User: The target is a VOC domain-containing protein from Synechocystis, possibly a single domain of it: MVFCKKAFLTIGTVHFAEVVAFYQCLLEQQPHPYAPVHYAEFHLPGMALAIFSPHSDHVQEFSCSDPSGFSLCLEVADLTTAIANIAEFHPSILKNSIIDASHGREIYLYDPAGNRLILHESC

The starting design is a 68-residue minibinder: SSAEEAAELREQIKELEEYEKKADERFKKFEKEHPDEGSAPGFQKMKKRFQKILRNMIKELKKLLAAQ

Computed backbone of the complex, before any changes:
Amino acid sequence: MVFCKKAFLTIGTVHFAEVVAFYQCLLEQQPHPYAPVHYAEFHLPGMALAIFSPHSDHVQEFSCSDPSGFSLCLEVADLTTAIANIAEFHPSILKNSIIDASHGREIYLYDPAGNRLILHESC
Amino acid sequence: SSAEEAAELREQIKELEEYEKKADERFKKFEKEHPDEGSAPGFQKMKKRFQKILRNMIKELKKLLAAQ
Repeated sequence: MVFCKKAFLTIGTVHFAEVVAFYQCLLEQQPHPYAPVHYAEFHLPGMALAIFSPHSDHVQEFSCSDPSGFSLCLEVADLTTAIANIAEFHPSILKNSIIDASHGREIYLYDPAGNRLILHESC
Repeated sequence: SSAEEAAELREQIKELEEYEKKADERFKKFEKEHPDEGSAPGFQKMKKRFQKILRNMIKELKKLLAAQ
């Protein structure tokens, strides 16, 4: 049994600065707290997203993103507008397909370390 | 240690400079393949904003390295 006071998502990556730059642009937010090279924390509605550089003993665990069931899902008001804005700095999103589903529509994208994000618009 | 921190800073600077180069290549490719969209003021504004974020991060890391 685990009692926790708070939950948030962490991304460990050997590509710390690239990944931080990506999320800084994506979220239009400066990270707080921020320790260059080491740690950056972004604040989403209802949770934090933290980026960290792995300790040298664990670098291999974070050197690439293999296929995973985890994704960061961002609910957006207007998927078409979000895609257009993201394409301006991350044009590879334009290669991905919009997926229609019973709960709305969505698109996948990947950060510089290969972690999947899902932009979802509810119907 | 100071030597380990300097090595990490140099590696992060190198990776950011490579990321900047790859992003510039992707922007040029998009502008060539989609000239109407690539010349639009919105695209150019966001491209420059992303380039500025990268340049500022590189500049700050180089300042930290020089202080080592």

Where do they meet?

Reply: The site centres on the target's helical residues A17, E18, V20, A21, Q24 and C25, with E88 and F89 on one side and P36 and V37 on the other. The binder's helix 1 meets it through residues such as L9, Q12, L16 and Y19, and helix 3 through F43, M46, R49, F50, I53, M57 and L64. All structures and binding effects here are computed estimates that experiments would need to confirm.

User: In the first round, is L16F with I53Q a predicted upgrade?

Reply: No, a large downgrade, with no reliable binding pose. The binder's L16 originally rests against target A17, and I53 against target A21, Q24 and C25. Extra bulk or a polar amide may disrupt this close packing, but either substitution could be responsible.

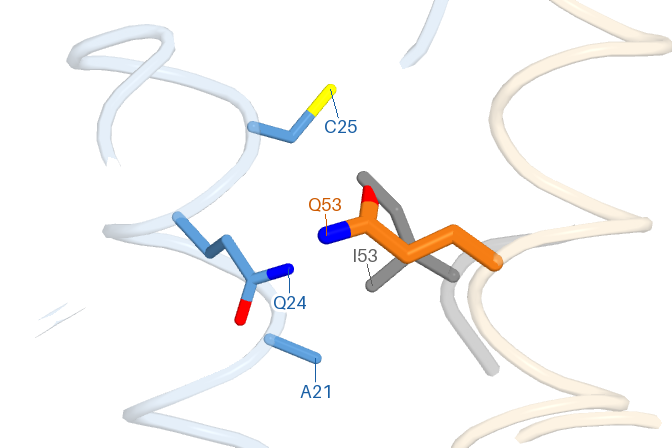
I53Q, overlaid on the earlier design's pose, with the old side chain gray, the new one orange and target A21, Q24 and C25 blue. Dashes in these pictures mark polar contacts in a single prediction; the text follows the consensus of the predictions, so the two can differ.

User: Does F50Y with M57L retain less predicted affinity than the starting design?

Reply: Yes, far less, and its placement is uncertain. On helix 3, F50 covers target C25 and F89, while M57 lies across target A17, V20 and A21. An added hydroxyl or a shorter, branched chain might fit these nonpolar surfaces poorly.

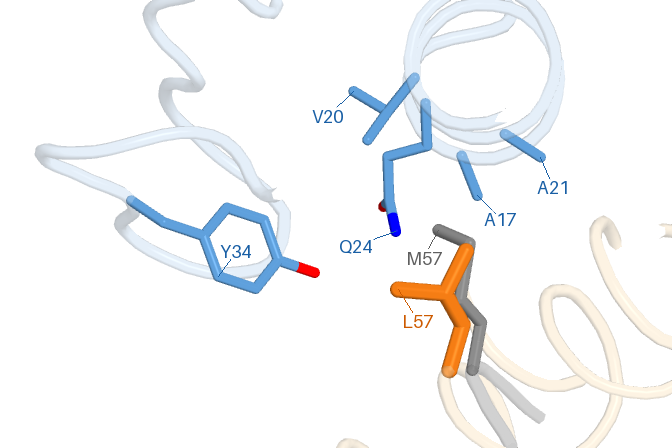
M57L beside target A17, V20 and A21.

User: Claim: L9F is modelled as a better binder. Agree or disagree?

Reply: Disagree; it's about equal. Both side chains touch target V37, so the ring seems to add little, despite a new hydrogen bond from binder R26 to the target's F89 backbone. L9 stays.

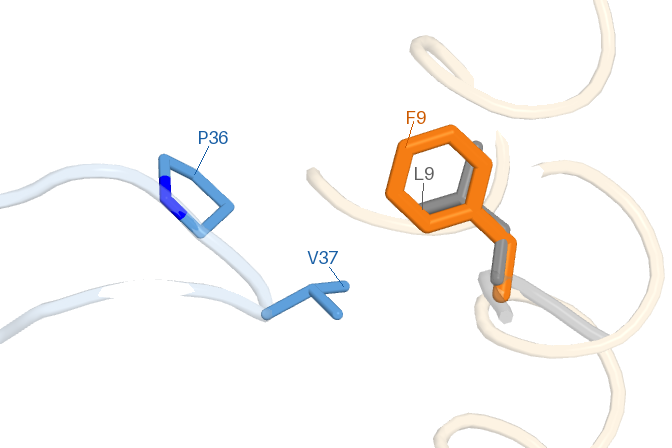
L9F near target P36 and V37.

User: Is the computed effect of R26N positive, negative or null?

Reply: Strongly positive. Arginine at this helix 1 position has no steady partner, whereas asparagine settles against target P91, and binder Q12 gains contact with target A17. A short, neutral side chain may fit better beside the proline. This becomes the working design.

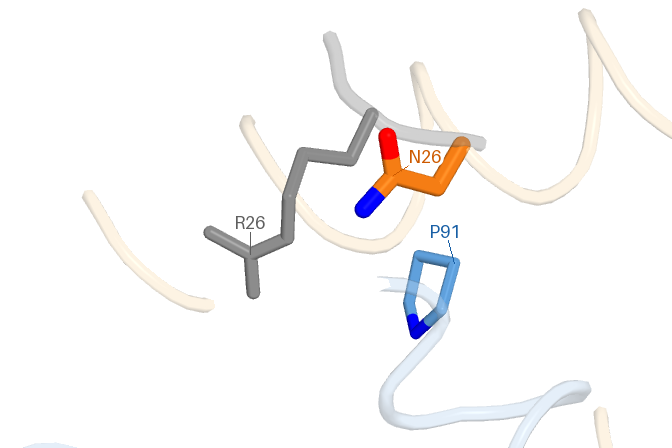
R26N beside target P91.

User: Is E15K with L64R expected to keep, gain or lose binding?

Reply: Likely to lose binding. Binder E15 hydrogen-bonds to target H15 but sits near the like-charged target E18. Lysine instead bonds to the target's V14 backbone and leans on H15. At binder position 64, arginine still meets target P36, perhaps less comfortably than leucine. That cost could outweigh any relief from repulsion, though the two effects aren't separated.

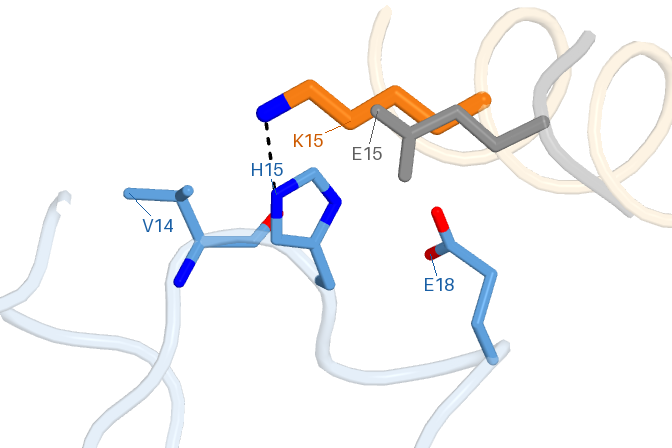
E15K among target V14, H15 and E18.

User: Is E15Q with E37R a predicted upgrade?

Reply: Yes, an upgrade, and both are carried forward. Glutamine removes the negative charge, rests against target E18 and trades the bond to target H15 for one to the V14 backbone. Binder Q12 also gains a bond to the target's V37 backbone. Binder position 37, on helix 2, has no stable contact before or after, but could still contribute through charge or folding.

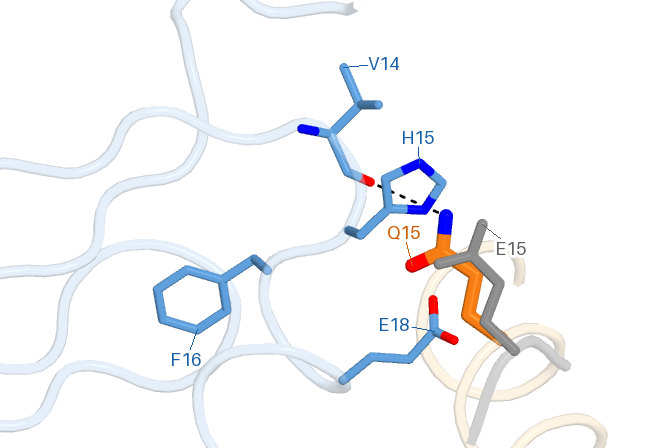
E15Q near target V14, H15 and E18.

User: Does E5Y retain less predicted affinity than the working design?

Reply: No, it holds more. Early in helix 1, the glutamate's hydrogen bond to target H38 gives way to a ring lying against both V37 and H38. The broader contact plausibly outweighs that bond and another lost between binder R49 and the target's C25 backbone. Y5 is kept.

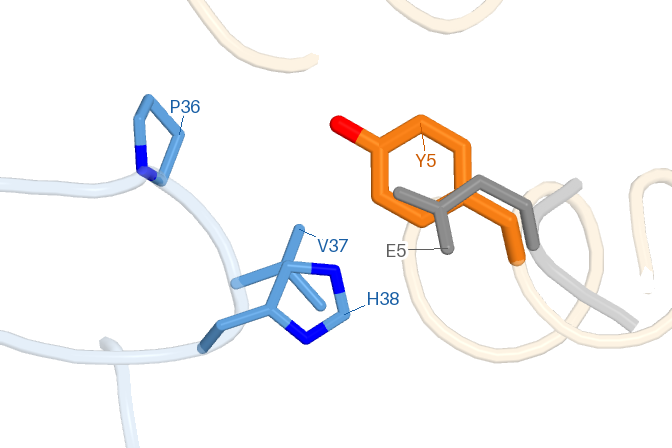
E5Y beside target V37 and H38.

User: Claim: Y19F with E60R is modelled as a better binder. Agree or disagree?

Reply: Disagree; it binds far worse in the model, which finds no convincing pose. Binder Y19 sits against target E18 and P112, and binder E60 grazes target Y34 and P36. Losing the hydroxyl, reversing the charge or both may be to blame.

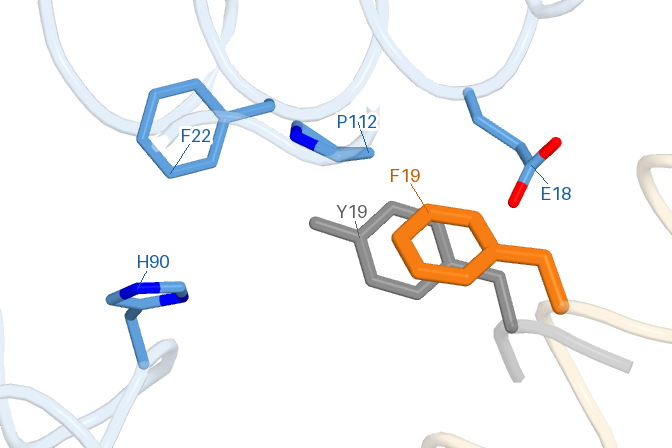
Y19F among target E18, F22, H90 and P112.

User: Is the computed effect of Y5W positive, negative or null?

Reply: Negative. Tryptophan meets the same target V37 and H38, but binder Q12 switches its backbone partner from target V37 to A17, and binder F50 loses target A21. The larger ring may nudge the binder into a poorer fit, so Y5 stays.

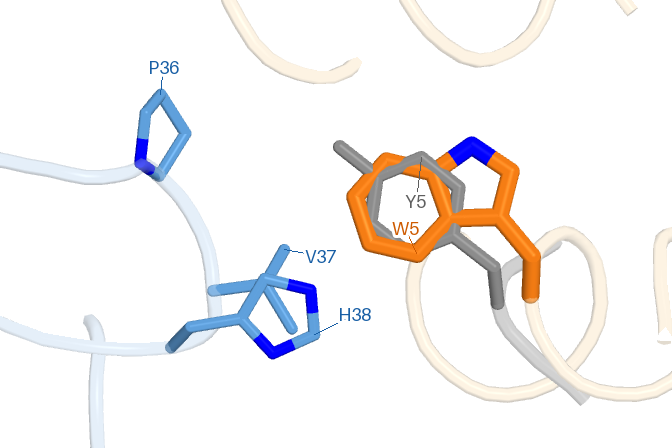
Y5W next to target P36, V37 and H38.

User: Is E8L with F30I expected to keep, gain or lose binding?

Reply: Likely to gain binding, and both join the working design. Leucine offers target V37 a nonpolar neighbour in place of glutamate. Binder position 30 only brushes the target, at L94 before and E88 after. Binder N26 now hydrogen-bonds to the target's E88 backbone, and R49 regains its bond to C25. Neither substitution can take sole credit.

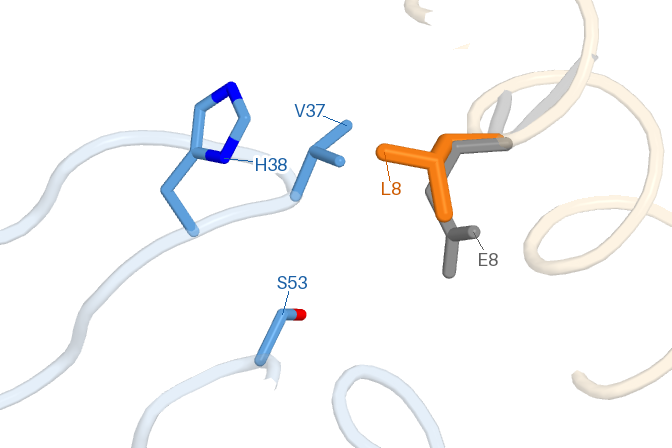
E8L near target V37, H38 and S53.

User: Is N26E a predicted upgrade?

Reply: No, a downgrade. Glutamate keeps contact with target P91 but loses the hydrogen bond to the target's E88 backbone. Asparagine's amide can donate to a backbone carbonyl and a charged carboxylate cannot, which probably explains the loss.

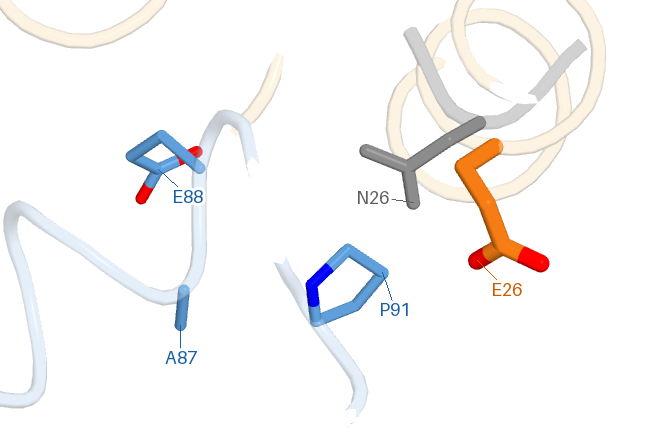
N26E near target A87, E88 and P91.

User: Does I53A retain less predicted affinity than the working design?

Reply: Yes, much less. Isoleucine spans target A21, Q24 and C25, while alanine only just reaches Q24. Nearby binder R49 also loses its hold on target C25. The methyl group likely leaves a gap in the middle of the interface.

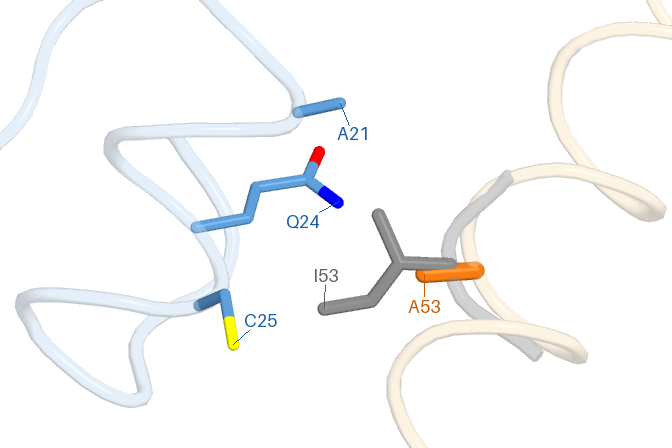
I53A facing target A21, Q24 and C25.

User: Claim: F50V is modelled as a better binder. Agree or disagree?

Reply: Disagree; its predicted binding is far worse. Valine still touches target C25 and F89, but binder F27 and M46 both lose F89, and binder Y19 shifts from target P112 toward A21 and F22. The large ring appears to support the surrounding packing.

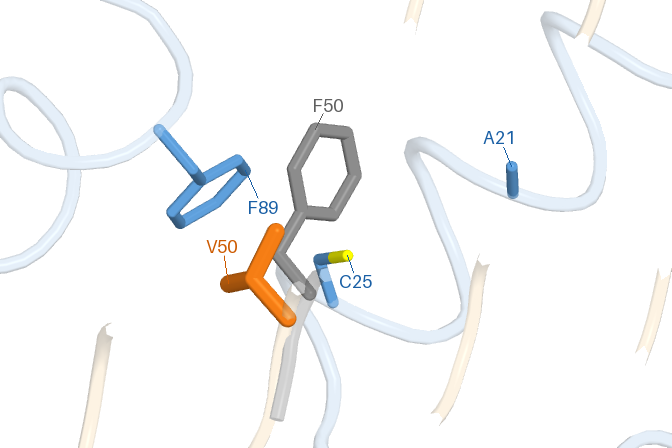
F50V among target A21, C25 and F89.

User: Is the computed effect of F43D with F50I positive, negative or null?

Reply: Strongly negative. Aspartate gives up the F43 ring's contact with target E88 and may be repelled by that acid. Isoleucine still reaches target C25 and F89, yet binder N26, R49 and E60 lose hydrogen bonds to target E88, C25 and Y34, respectively. This fits a need for the ring at position 50, though F43D may share the blame.

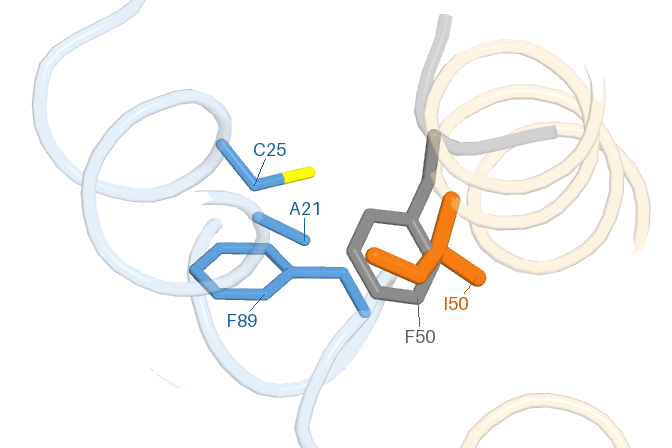
F50I among target A21, C25 and F89.

User: Is Q15E with L54Q expected to keep, gain or lose binding?

Reply: Likely to lose a great deal, with no dependable pose. Binder Q15 bonds to the target's V14 backbone, and glutamate puts negative charge back beside target E18. Earlier designs dock with E15, however, so L54Q may matter too. Binder L54 only skims target A21, but could support the helical bundle.

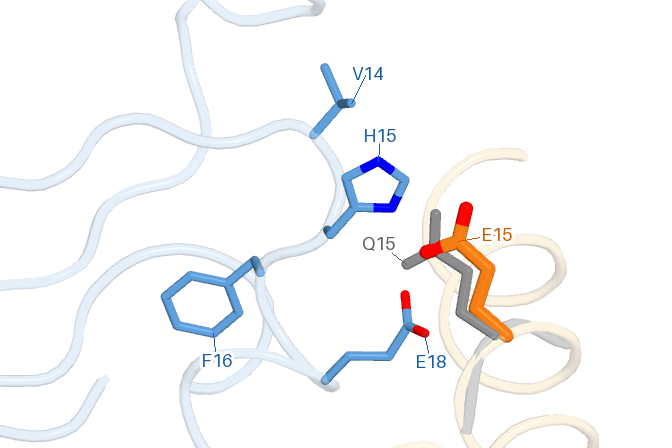
Q15E, overlaid on the earlier design's pose, near target V14, H15 and E18.

User: Is Q15N a predicted upgrade?

Reply: No, more of a sidegrade. The shorter amide stays against target E18 but drops the bond to the target's V14 backbone, suggesting that this bond is dispensable. Q15 stays.

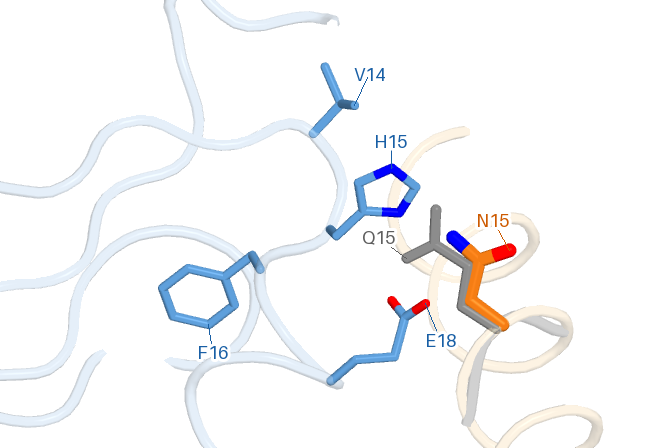
Q15N near target V14, H15 and E18.

User: Does M46E with I53W retain less predicted affinity than the working design?

Reply: Yes, far less, and the model cannot place it reliably. Binder M46 nestles against target N85, E88 and F89, where glutamate would face a like charge. Tryptophan may be too large for isoleucine's space over target A21, Q24 and C25. Either could account for the loss.

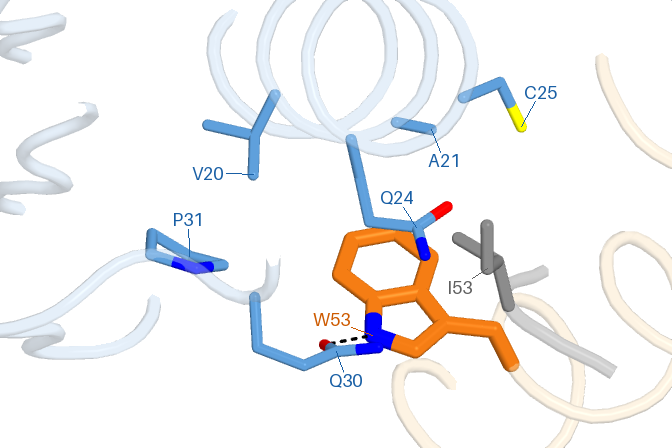
I53W near target V20, A21, Q24 and C25.

User: Claim: I53V is modelled as a better binder. Agree or disagree?

Reply: Disagree; its predicted binding is worse, though less so than with alanine. Valine keeps target A21 and Q24 but no longer reaches C25, so isoleucine's extra carbon seems to complete the fit.

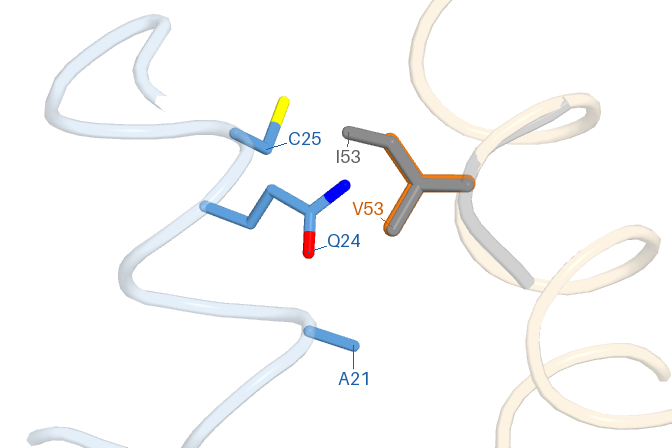
I53V facing target A21, Q24 and C25.

User: Is the computed effect of L9V positive, negative or null?

Reply: Roughly null, so L9 stays. Valine preserves contact with target V37, although binder L64 slips off target P36. Together with L9F, this suggests position 9 tolerates nonpolar side chains of different sizes.

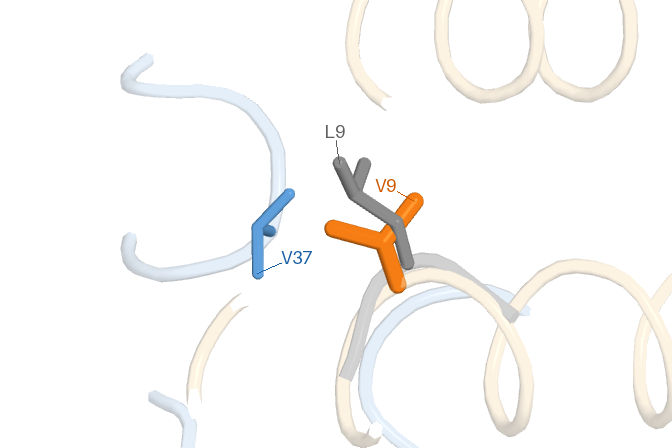
L9V beside target V37.

User: Which design is best overall?

Reply: The one carrying E5Y, E8L, E15Q, R26N, F30I and E37R. It has a confidently modelled interface and is predicted to bind far better than the start: SSAEYAALLREQIKQLEEYEKKADENFKKIEKEHPDRGSAPGFQKMKKRFQKILRNMIKELKKLLAAQ

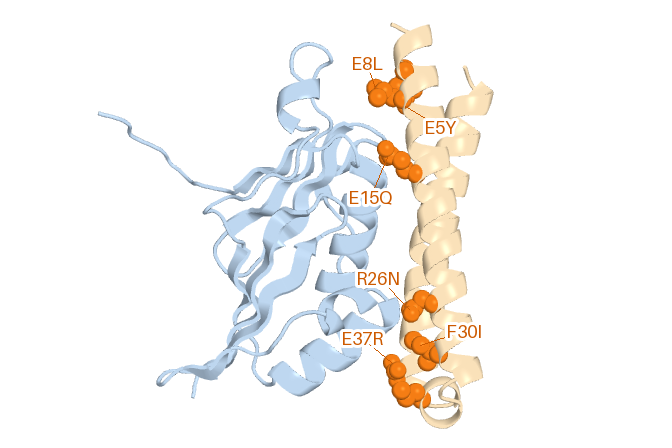
The final complex, with the target pale blue, the binder pale orange and side chains that differ from the start as orange spheres.

User: What does this target want from a binder?

Reply: The predictions favor a closely fitted nonpolar centre on helix 3: phenylalanine at binder position 50 over target C25 and F89, and isoleucine at 53 over target A21, Q24 and C25. Shrinking either is costly. Binder L16, Y19, F43, M46 and M57 surround them and seem worth keeping, though they change only in paired substitutions.

On helix 1, they favor tyrosine over glutamate or tryptophan at position 5, against target V37 and H38, with nonpolar side chains at 9 and probably 8. Neutral amides suit the polar edges: asparagine at 26 by target E88 and P91, and glutamine or asparagine at 15 by target E18.

They argue against glutamate at 26 and, less certainly because those changes come in pairs, against other acids facing target E18 or E88 and against added polarity or bulk in the centre.